Researcher: The target is an OmpH family outer membrane protein from Alphaproteobacteria.

Target sequence: MMKYVFVYFSVMVSACSVLAQEKAEVQALRVCVANLDGIQKPYREKIEDQLAHIAEGFKGEFSTLEASLKKEKSELDAIKQKLQENPKTPEPEGFQQRLKTFEKNVQEALKKEENKRQVLQQMVADVEMKFSEALKEALKEVSNQEGYHLILPRGGVLEAKQSLDCTAQVESRLSLKNDMIFDALKVKNG

Starting binder: MSSNSEYKKRVAEYQRELERQDPGKVSEKKKKIILDDLRQIITKYELLGEPQEDIDAYKRLRERYA

Co-folded model of the target and the binder:
């Protein structure tokens, strides 16, 4: 679900044609160009990899429980078959309670798995939000620190001098926010 | 609404998605994921005691993606 997070970036280049200068000081327009796709790609890949790892761990937890539940169902089914084959066979003591406990255990396992699915959904939403916020803040901080009036995505620029490139500055600032971003991917108990 | 009802709703939507998809256009990595998902669905339906007709539908879908 990360592939469209930044599709709505709208960059408005306002060419200021204020040429009515009184031979006074003219504030130079400061613009830079950043390869935002290149900046975001390693983050998206790492986020996707960590989410996949977390999802695999959740599946592993259910697999252990699954084996136990399959064994119990097999044993209960064998008892049911013997009772059906010989209707006069007395029911084992506690059989009805064992059936009820099994049904409860299945429902609890499914509830636990649904809870983990909801946790994963929340982690996706949180990391998408944190990454979007971190990038926005990194862009703002680079703009403020360097005095840029505009930061343009490289994909919207046909040609620009290398001296206008601020990709490394944005990458560096974003890297200071890595803990904030990836804290969203820590598995939370309960 | 019970968590079984919500689970079955998600499984039904996944089933429709897999039925619309051409397995021949699916990567081997993605097929492994789909086959594991179907294995889990089949097991859960068996544990829940769902009708064999429903379980068999997911087994056929597993065969399509094998």
């Amino acid at each position: 679900m990360m592939k469209y997070v930044f599709v709505y970036f709208s960059v408005m280049v306002s060419a200021c044609s204020v040429l009515a200068q009184e031979k006074a000081e003219v504030q130079a327009l400061r613009v830079c160009v950043a390869n935002l796709d290149g900046i975001q790609k390693p983050y998206r890949e790492k986020i996707e990899d960590q989410l996949a790892h977390i999802a695999e761990g959740f599946k592993g937890e259910f697999s252990t429980l699954e084996a136990s539940l399959k064994k119990e169902k097999s044993e209960l089914d064998a008892i049911k078959q013997k009772l059906q084959e010989n209707p006069k066979t007395p029911e084992p003591e506690g059989f009805q309670q064992r059936l009820k406990t099994f049904e409860k255990n299945v429902q609890e396992a499914l509830k636990k798995e649904e809870n983990k699915r909801q946790v994963l959904q929340q982690m996706v939403a949180d990391v998408e939000m944190k990454f979007s916020e971190a990038l926005k803040e990194a862009l703002k901080e680079v703009s403020n620190q360097e005095g840029y009036h505009l930061i343009l995505p490289r994909g919207g620029v046909l040609e620009a001098k290398q001296s206008l490139d601020c990709t490394a500055q944005v990458e560096s600032r974003l890297s200071l926010k890595n803990d904030m971003i990836f804290d969203a991917l820590k598995v939370k108990n309960g | 609404m019970s968590s079984n009802s919500e689970y079955k709703k998600r499984v039904a939507e996944y089933q429709r998605e897999l039925e619309r998809q051409d397995p021949g256009k699916v990567s081997e990595k993605k097929k492994k994921i789909i086959l594991d998902d179907l294995r889990q669905i089949i097991t859960k339906y068996e544990l829940l005691g769902e009708p064999q007709e429903d379980i068999d539908a997911y087994k056929r879908l597993r065969e399509r993606y094998a």

Modeller: Every structure and binding outcome here is computed rather than measured.

Researcher: The first candidate changes the binder's glutamine 40 to arginine. In the second helix, Gln40 grazes target Lys59 and Glu113. How would you describe the impact on binding?

Modeller: Negligible, the prediction says. Arg40 rests against target Lys59, while binder Thr43 loses its hydrogen bond to target Glu66. The changes may offset each other. The starting design remains the incumbent.

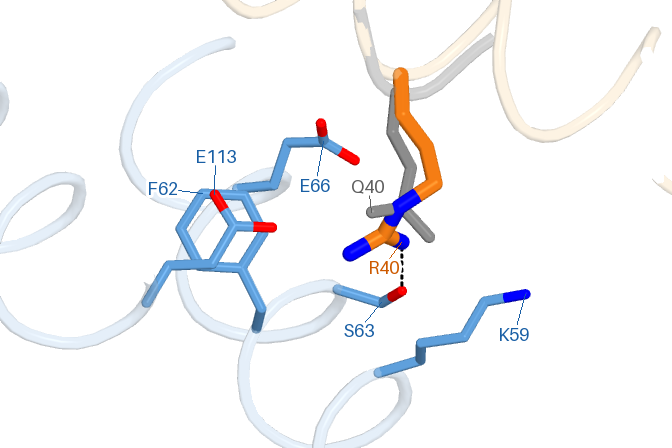
Glutamine 40 to arginine near target Lys59 and Glu113, with the old side chain gray, the new one orange and target residues blue. Only one of the repeated predictions is pictured each time, with dashes for its possible hydrogen bonds; only those that persist from model to model count as bonds in the text.

Researcher: Further along that helix, take leucine 47 to valine. Leu47 lies against target Leu69, Lys70 and Val106. Is affinity likely to rise or fall?

Modeller: It is predicted to fall sharply, and no reliable pose emerges. Valine is still hydrophobic, but probably too short to fill this patch.

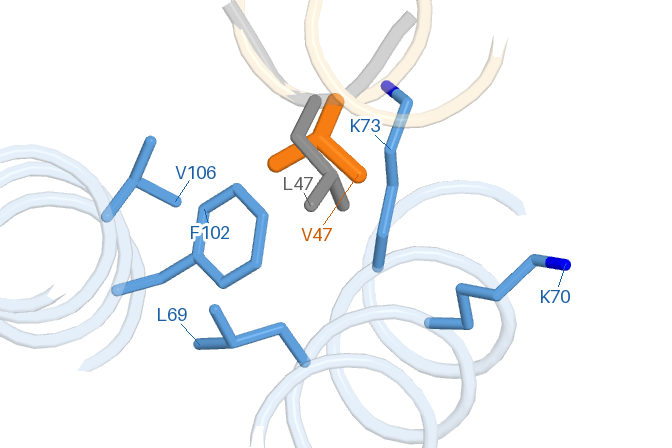
Leucine 47 to valine, overlaid on the earlier pose, near target Leu69, Lys70 and Val106.

Researcher: Its neighbour Leu48 contacts target Val106 and Leu110. How would leucine 48 to isoleucine change engagement?

Modeller: Predicted engagement is about the same. Ile48 keeps the contact with target Leu110, though not Val106. Similar hydrophobic bulk seems sufficient, but the incumbent stays.

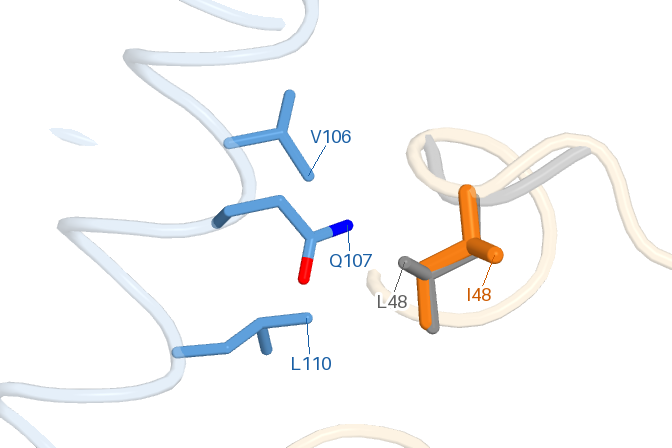
Leucine 48 to isoleucine near target Val106 and Leu110.

Researcher: In the first helix, try arginine 10 to leucine. Arg10 forms a salt bridge with target Glu114 and leans on the like-charged Arg117. The consequence?

Modeller: Decline, and a large predicted one. The complex cannot be modelled with confidence. A bulky hydrophobic group may sit poorly among these charges.

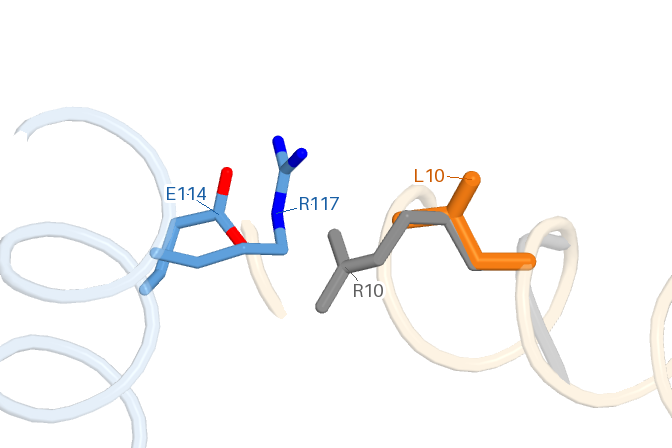
Arginine 10 to leucine, overlaid on the earlier pose, near target Glu114 and Arg117.

Researcher: Now leucine 47 to asparagine, again at the contact with target Leu69, Lys70 and Val106. Does it bind more tightly than the incumbent?

Modeller: No, predicted binding is far weaker, with no dependable pose. A polar amide probably suits this greasy patch badly. Together with valine, it suggests the site needs both reach and hydrophobicity.

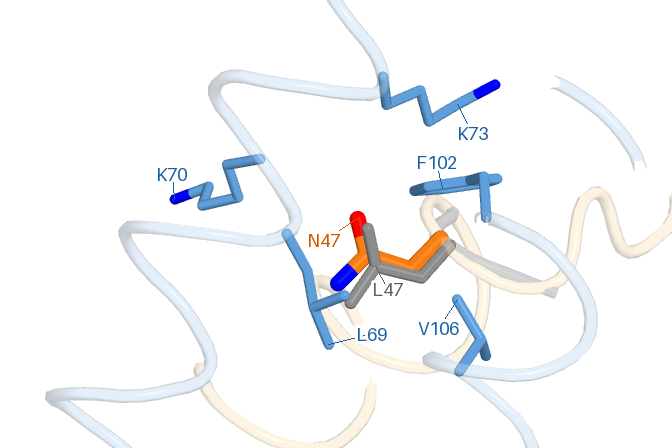
Leucine 47 to asparagine, overlaid on the earlier pose, near target Leu69, Lys70 and Val106.

Researcher: Asp37, in the binder's second helix, only brushes target Lys59. Does aspartate 37 to glutamate strengthen the hold?

Modeller: No, predicted binding stays roughly where it was. Glu37 finds no lasting partner. Binder Arg39 comes near the like-charged target Lys70, and binder Thr43 loses its hydrogen bond to target Glu66, apparently at little cost. The edit is dropped.

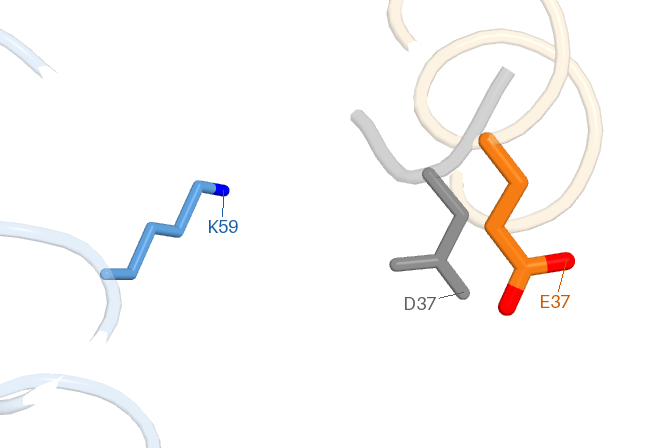
Aspartate 37 to glutamate near target Lys59.

Researcher: Next is lysine 44 to methionine. In the second helix, Lys44 lies against target Phe62 and Leu110 and pairs with Glu113. What is the impact?

Modeller: Positive, by the prediction, and this becomes the incumbent. Met44 gives up the salt bridge but keeps the contacts with target Phe62 and Leu110. The pose shifts: binder Tyr7 meets target Leu110, binder Lys29 pairs with target Asp49, and binder Asp36 settles against target Lys59. An uncharged, flexible chain probably suits these hydrophobic neighbours better.

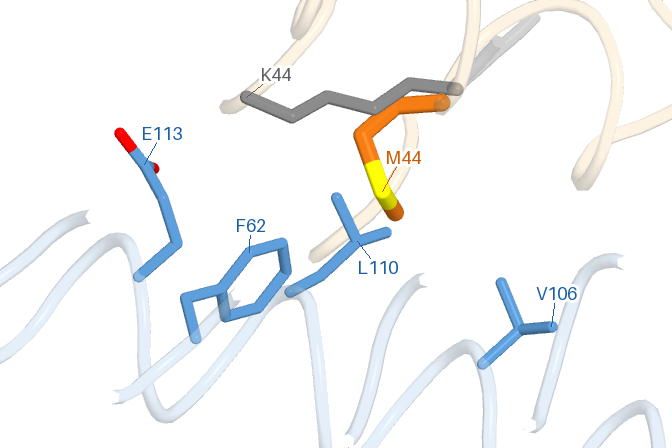
Lysine 44 to methionine near target Phe62, Leu110 and Glu113.

Researcher: With Met44 in place, take arginine 10 to alanine. Arg10 now pairs with target Glu113 and Glu114, still beside Arg117. Gain or loss of affinity?

Modeller: A large predicted gain, so the incumbent now carries Ala10 and Met44. Ala10 sits against target Glu114. Binder Tyr7 reaches target Gln107, and binder Asp37 pairs with target Lys116 while nearing Glu113, though binder Thr43 leaves target Lys70.

A small side chain may let the helix settle while removing repulsion from target Arg117. Leucine also removed the charge and fared badly, so size seems to matter, although that edit was made before the pose shifted.

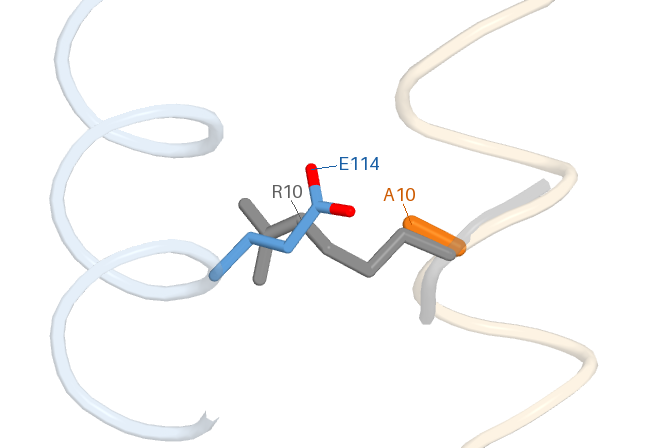
Arginine 10 to alanine near target Glu114, with the old binder overlaid on the new pose.

Researcher: Binder Gln40 now touches target Phe62 and hydrogen-bonds to Lys116. How would glutamine 40 to phenylalanine change engagement?

Modeller: It leaves predicted engagement essentially unchanged. The ring lies against target Phe62, Ala109 and Glu113, but the hydrogen bond goes, and binder Asp36 loses some contact with target Lys59. This looks like an even trade, and Gln40 stays.

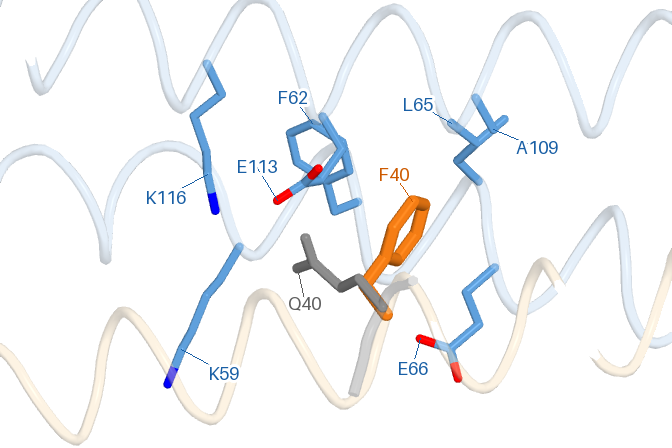
Glutamine 40 to phenylalanine near target Phe62, Ala109, Glu113 and Lys116.

Researcher: Beside it, binder Arg39 forms a salt bridge with target Glu66, close to the like-charged Lys70. What is the consequence of arginine 39 to glycine?

Modeller: None to speak of, as predicted. Gly39 makes no steady contact. Binder Asp37 loses its pairing with target Lys116, while binder Met44 reaches target Glu66. Arginine's attraction and repulsion may nearly cancel. The incumbent stands.

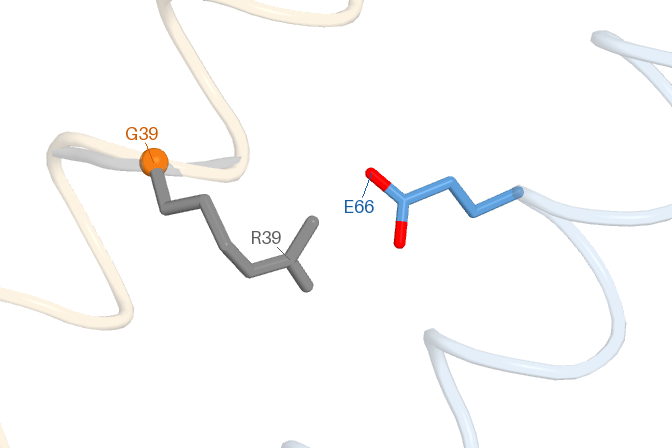
Arginine 39 to glycine near target Glu66.

Researcher: Consider aspartate 37 to serine. Asp37 pairs with target Lys116, touches Arg117 and sits near the like-charged Glu113. Does this candidate bind more tightly?

Modeller: No, computed binding is much the same, so Asp37 stays. Ser37 hydrogen-bonds to target Glu113, and binder Met44 picks up target Ala109. Turning a repulsion into a hydrogen bond may compensate for the lost salt bridge.

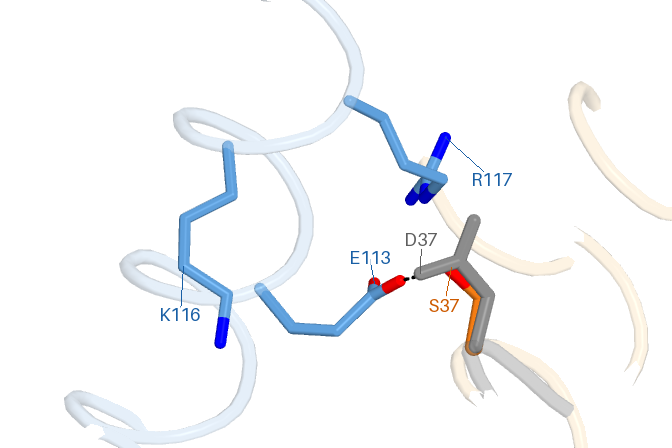
Aspartate 37 to serine near target Glu113, Lys116 and Arg117.

Researcher: Binder Leu48 now rests on target Glu103, Val106 and Gln107. Does leucine 48 to alanine strengthen the hold?

Modeller: No, predicted binding gets much weaker. Ala48 only skims target Val106 and Leu110. Binder Asn4 meets target Leu110, but binder Tyr7, Ala10 and Lys29 lose contacts with target Gln107, Glu114 and Ala52, respectively. Leucine's bulk probably helps seat both helices.

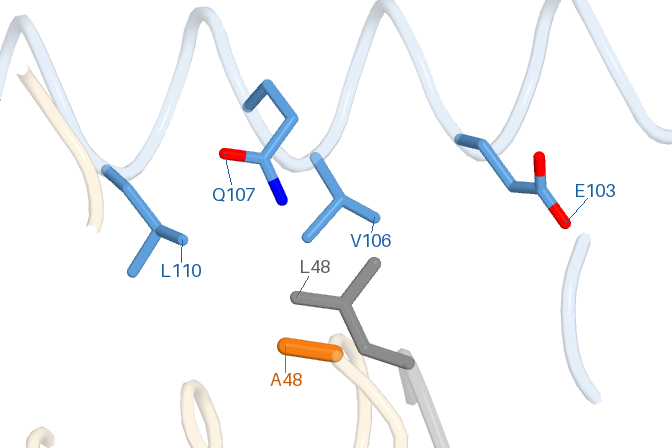
Leucine 48 to alanine near target Glu103, Val106, Gln107 and Leu110.

Researcher: Tyr45, also in the binder's second helix, lies against target Leu110. What is the impact of tyrosine 45 to arginine?

Modeller: Strongly negative in the prediction, with no trustworthy pose. A charged side chain is probably a poor substitute for an aromatic ring beside leucine.

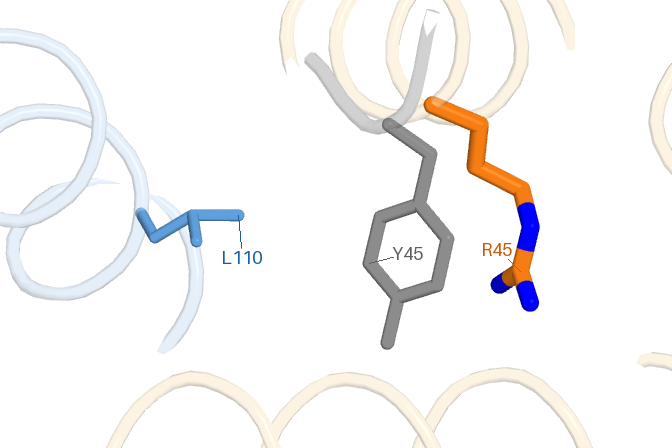
Tyrosine 45 to arginine, shown with target Leu110.

Researcher: Take leucine 48 to asparagine, where the leucine meets target Glu103, Val106 and Gln107. Would it gain or lose affinity?

Modeller: It is expected to lose a great deal. Asn48 touches target Val106 and Leu110 and hydrogen-bonds to Gln107. The binder's first helix makes new contacts near its start, but its Tyr7, Ala10 and Tyr14 lose target Gln107, Glu114 and Arg117, respectively. Given isoleucine and alanine, the likely requirement is hydrophobic bulk, which a hydrogen bond does not replace.

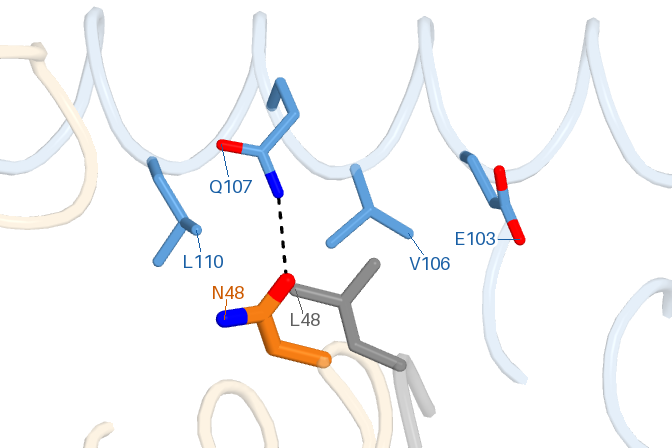
Leucine 48 to asparagine near target Val106, Gln107 and Leu110.

Researcher: In the binder's loop, Ser27 hydrogen-bonds to target Glu48. How would serine 27 to methionine change engagement?

Modeller: It greatly weakens predicted engagement, and the pose becomes uncertain. Methionine lacks the hydroxyl for that bond and may also crowd the loop.

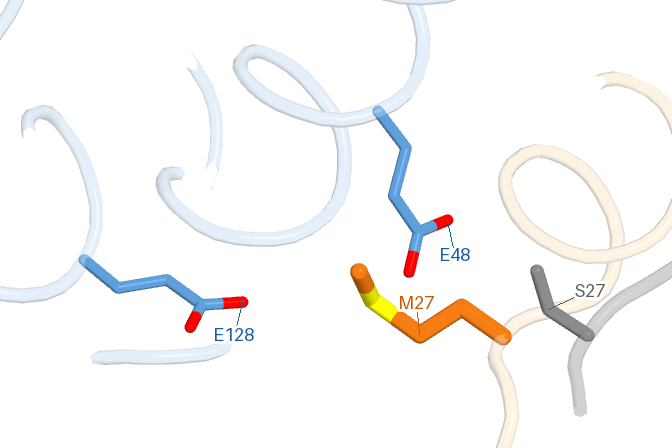
Serine 27 to methionine, overlaid on the earlier pose, near target Glu48 and Glu128.

Researcher: At the start of the binder's first helix, Asn4 makes glancing contact with target Gln107. What follows from asparagine 4 to serine?

Modeller: Nothing, as far as predicted binding goes. Ser4 is just as lightly engaged, and binder Lys29 adds contact with target Asp49. The position seems peripheral, and the incumbent stays.

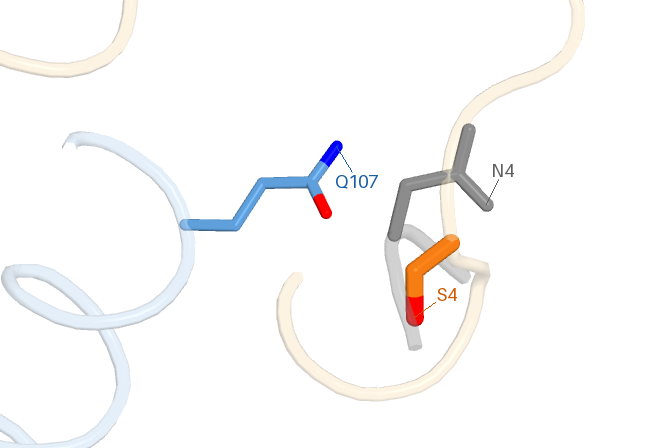
Asparagine 4 to serine near target Gln107.

Researcher: Which design is best overall?

Modeller: The one carrying lysine 44 to methionine and arginine 10 to alanine. It is predicted to bind far better than the start, with a confidently modelled interface.

Final binder: MSSNSEYKKAVAEYQRELERQDPGKVSEKKKKIILDDLRQIITMYELLGEPQEDIDAYKRLRERYA

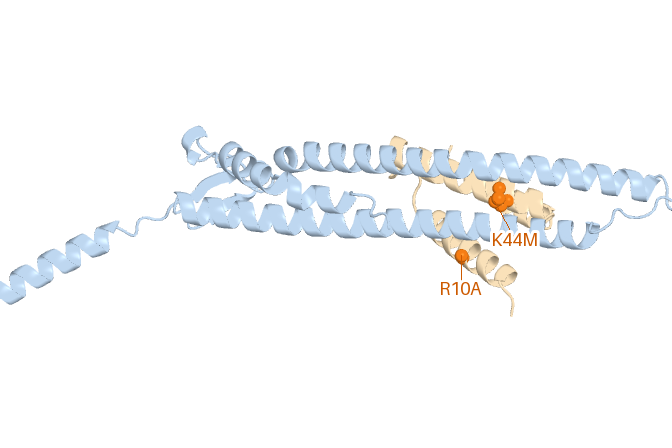
The final complex, with the target pale blue, the binder pale orange and the changed side chains as orange spheres.

Researcher: What does this target want from a binder?

Modeller: The predictions favor a hydrophobic core on the binder's second helix, covering target Phe62, Leu69, Phe102, Val106 and Leu110. That means uncharged methionine at 44, tyrosine at 45, leucine at 47 and a bulky hydrophobic residue at 48. Around it, they favor a small residue at binder position 10 against target Glu114, and serine at 27 to hydrogen-bond with target Glu48.

Binder positions 4, 37, 39 and 40 tolerate the edits tried without predicted gain, and a salt bridge is not always worth keeping. The predictions argue against shrinking the core side chains or making them polar or charged, and against bulky hydrophobic residues at 10 or 27.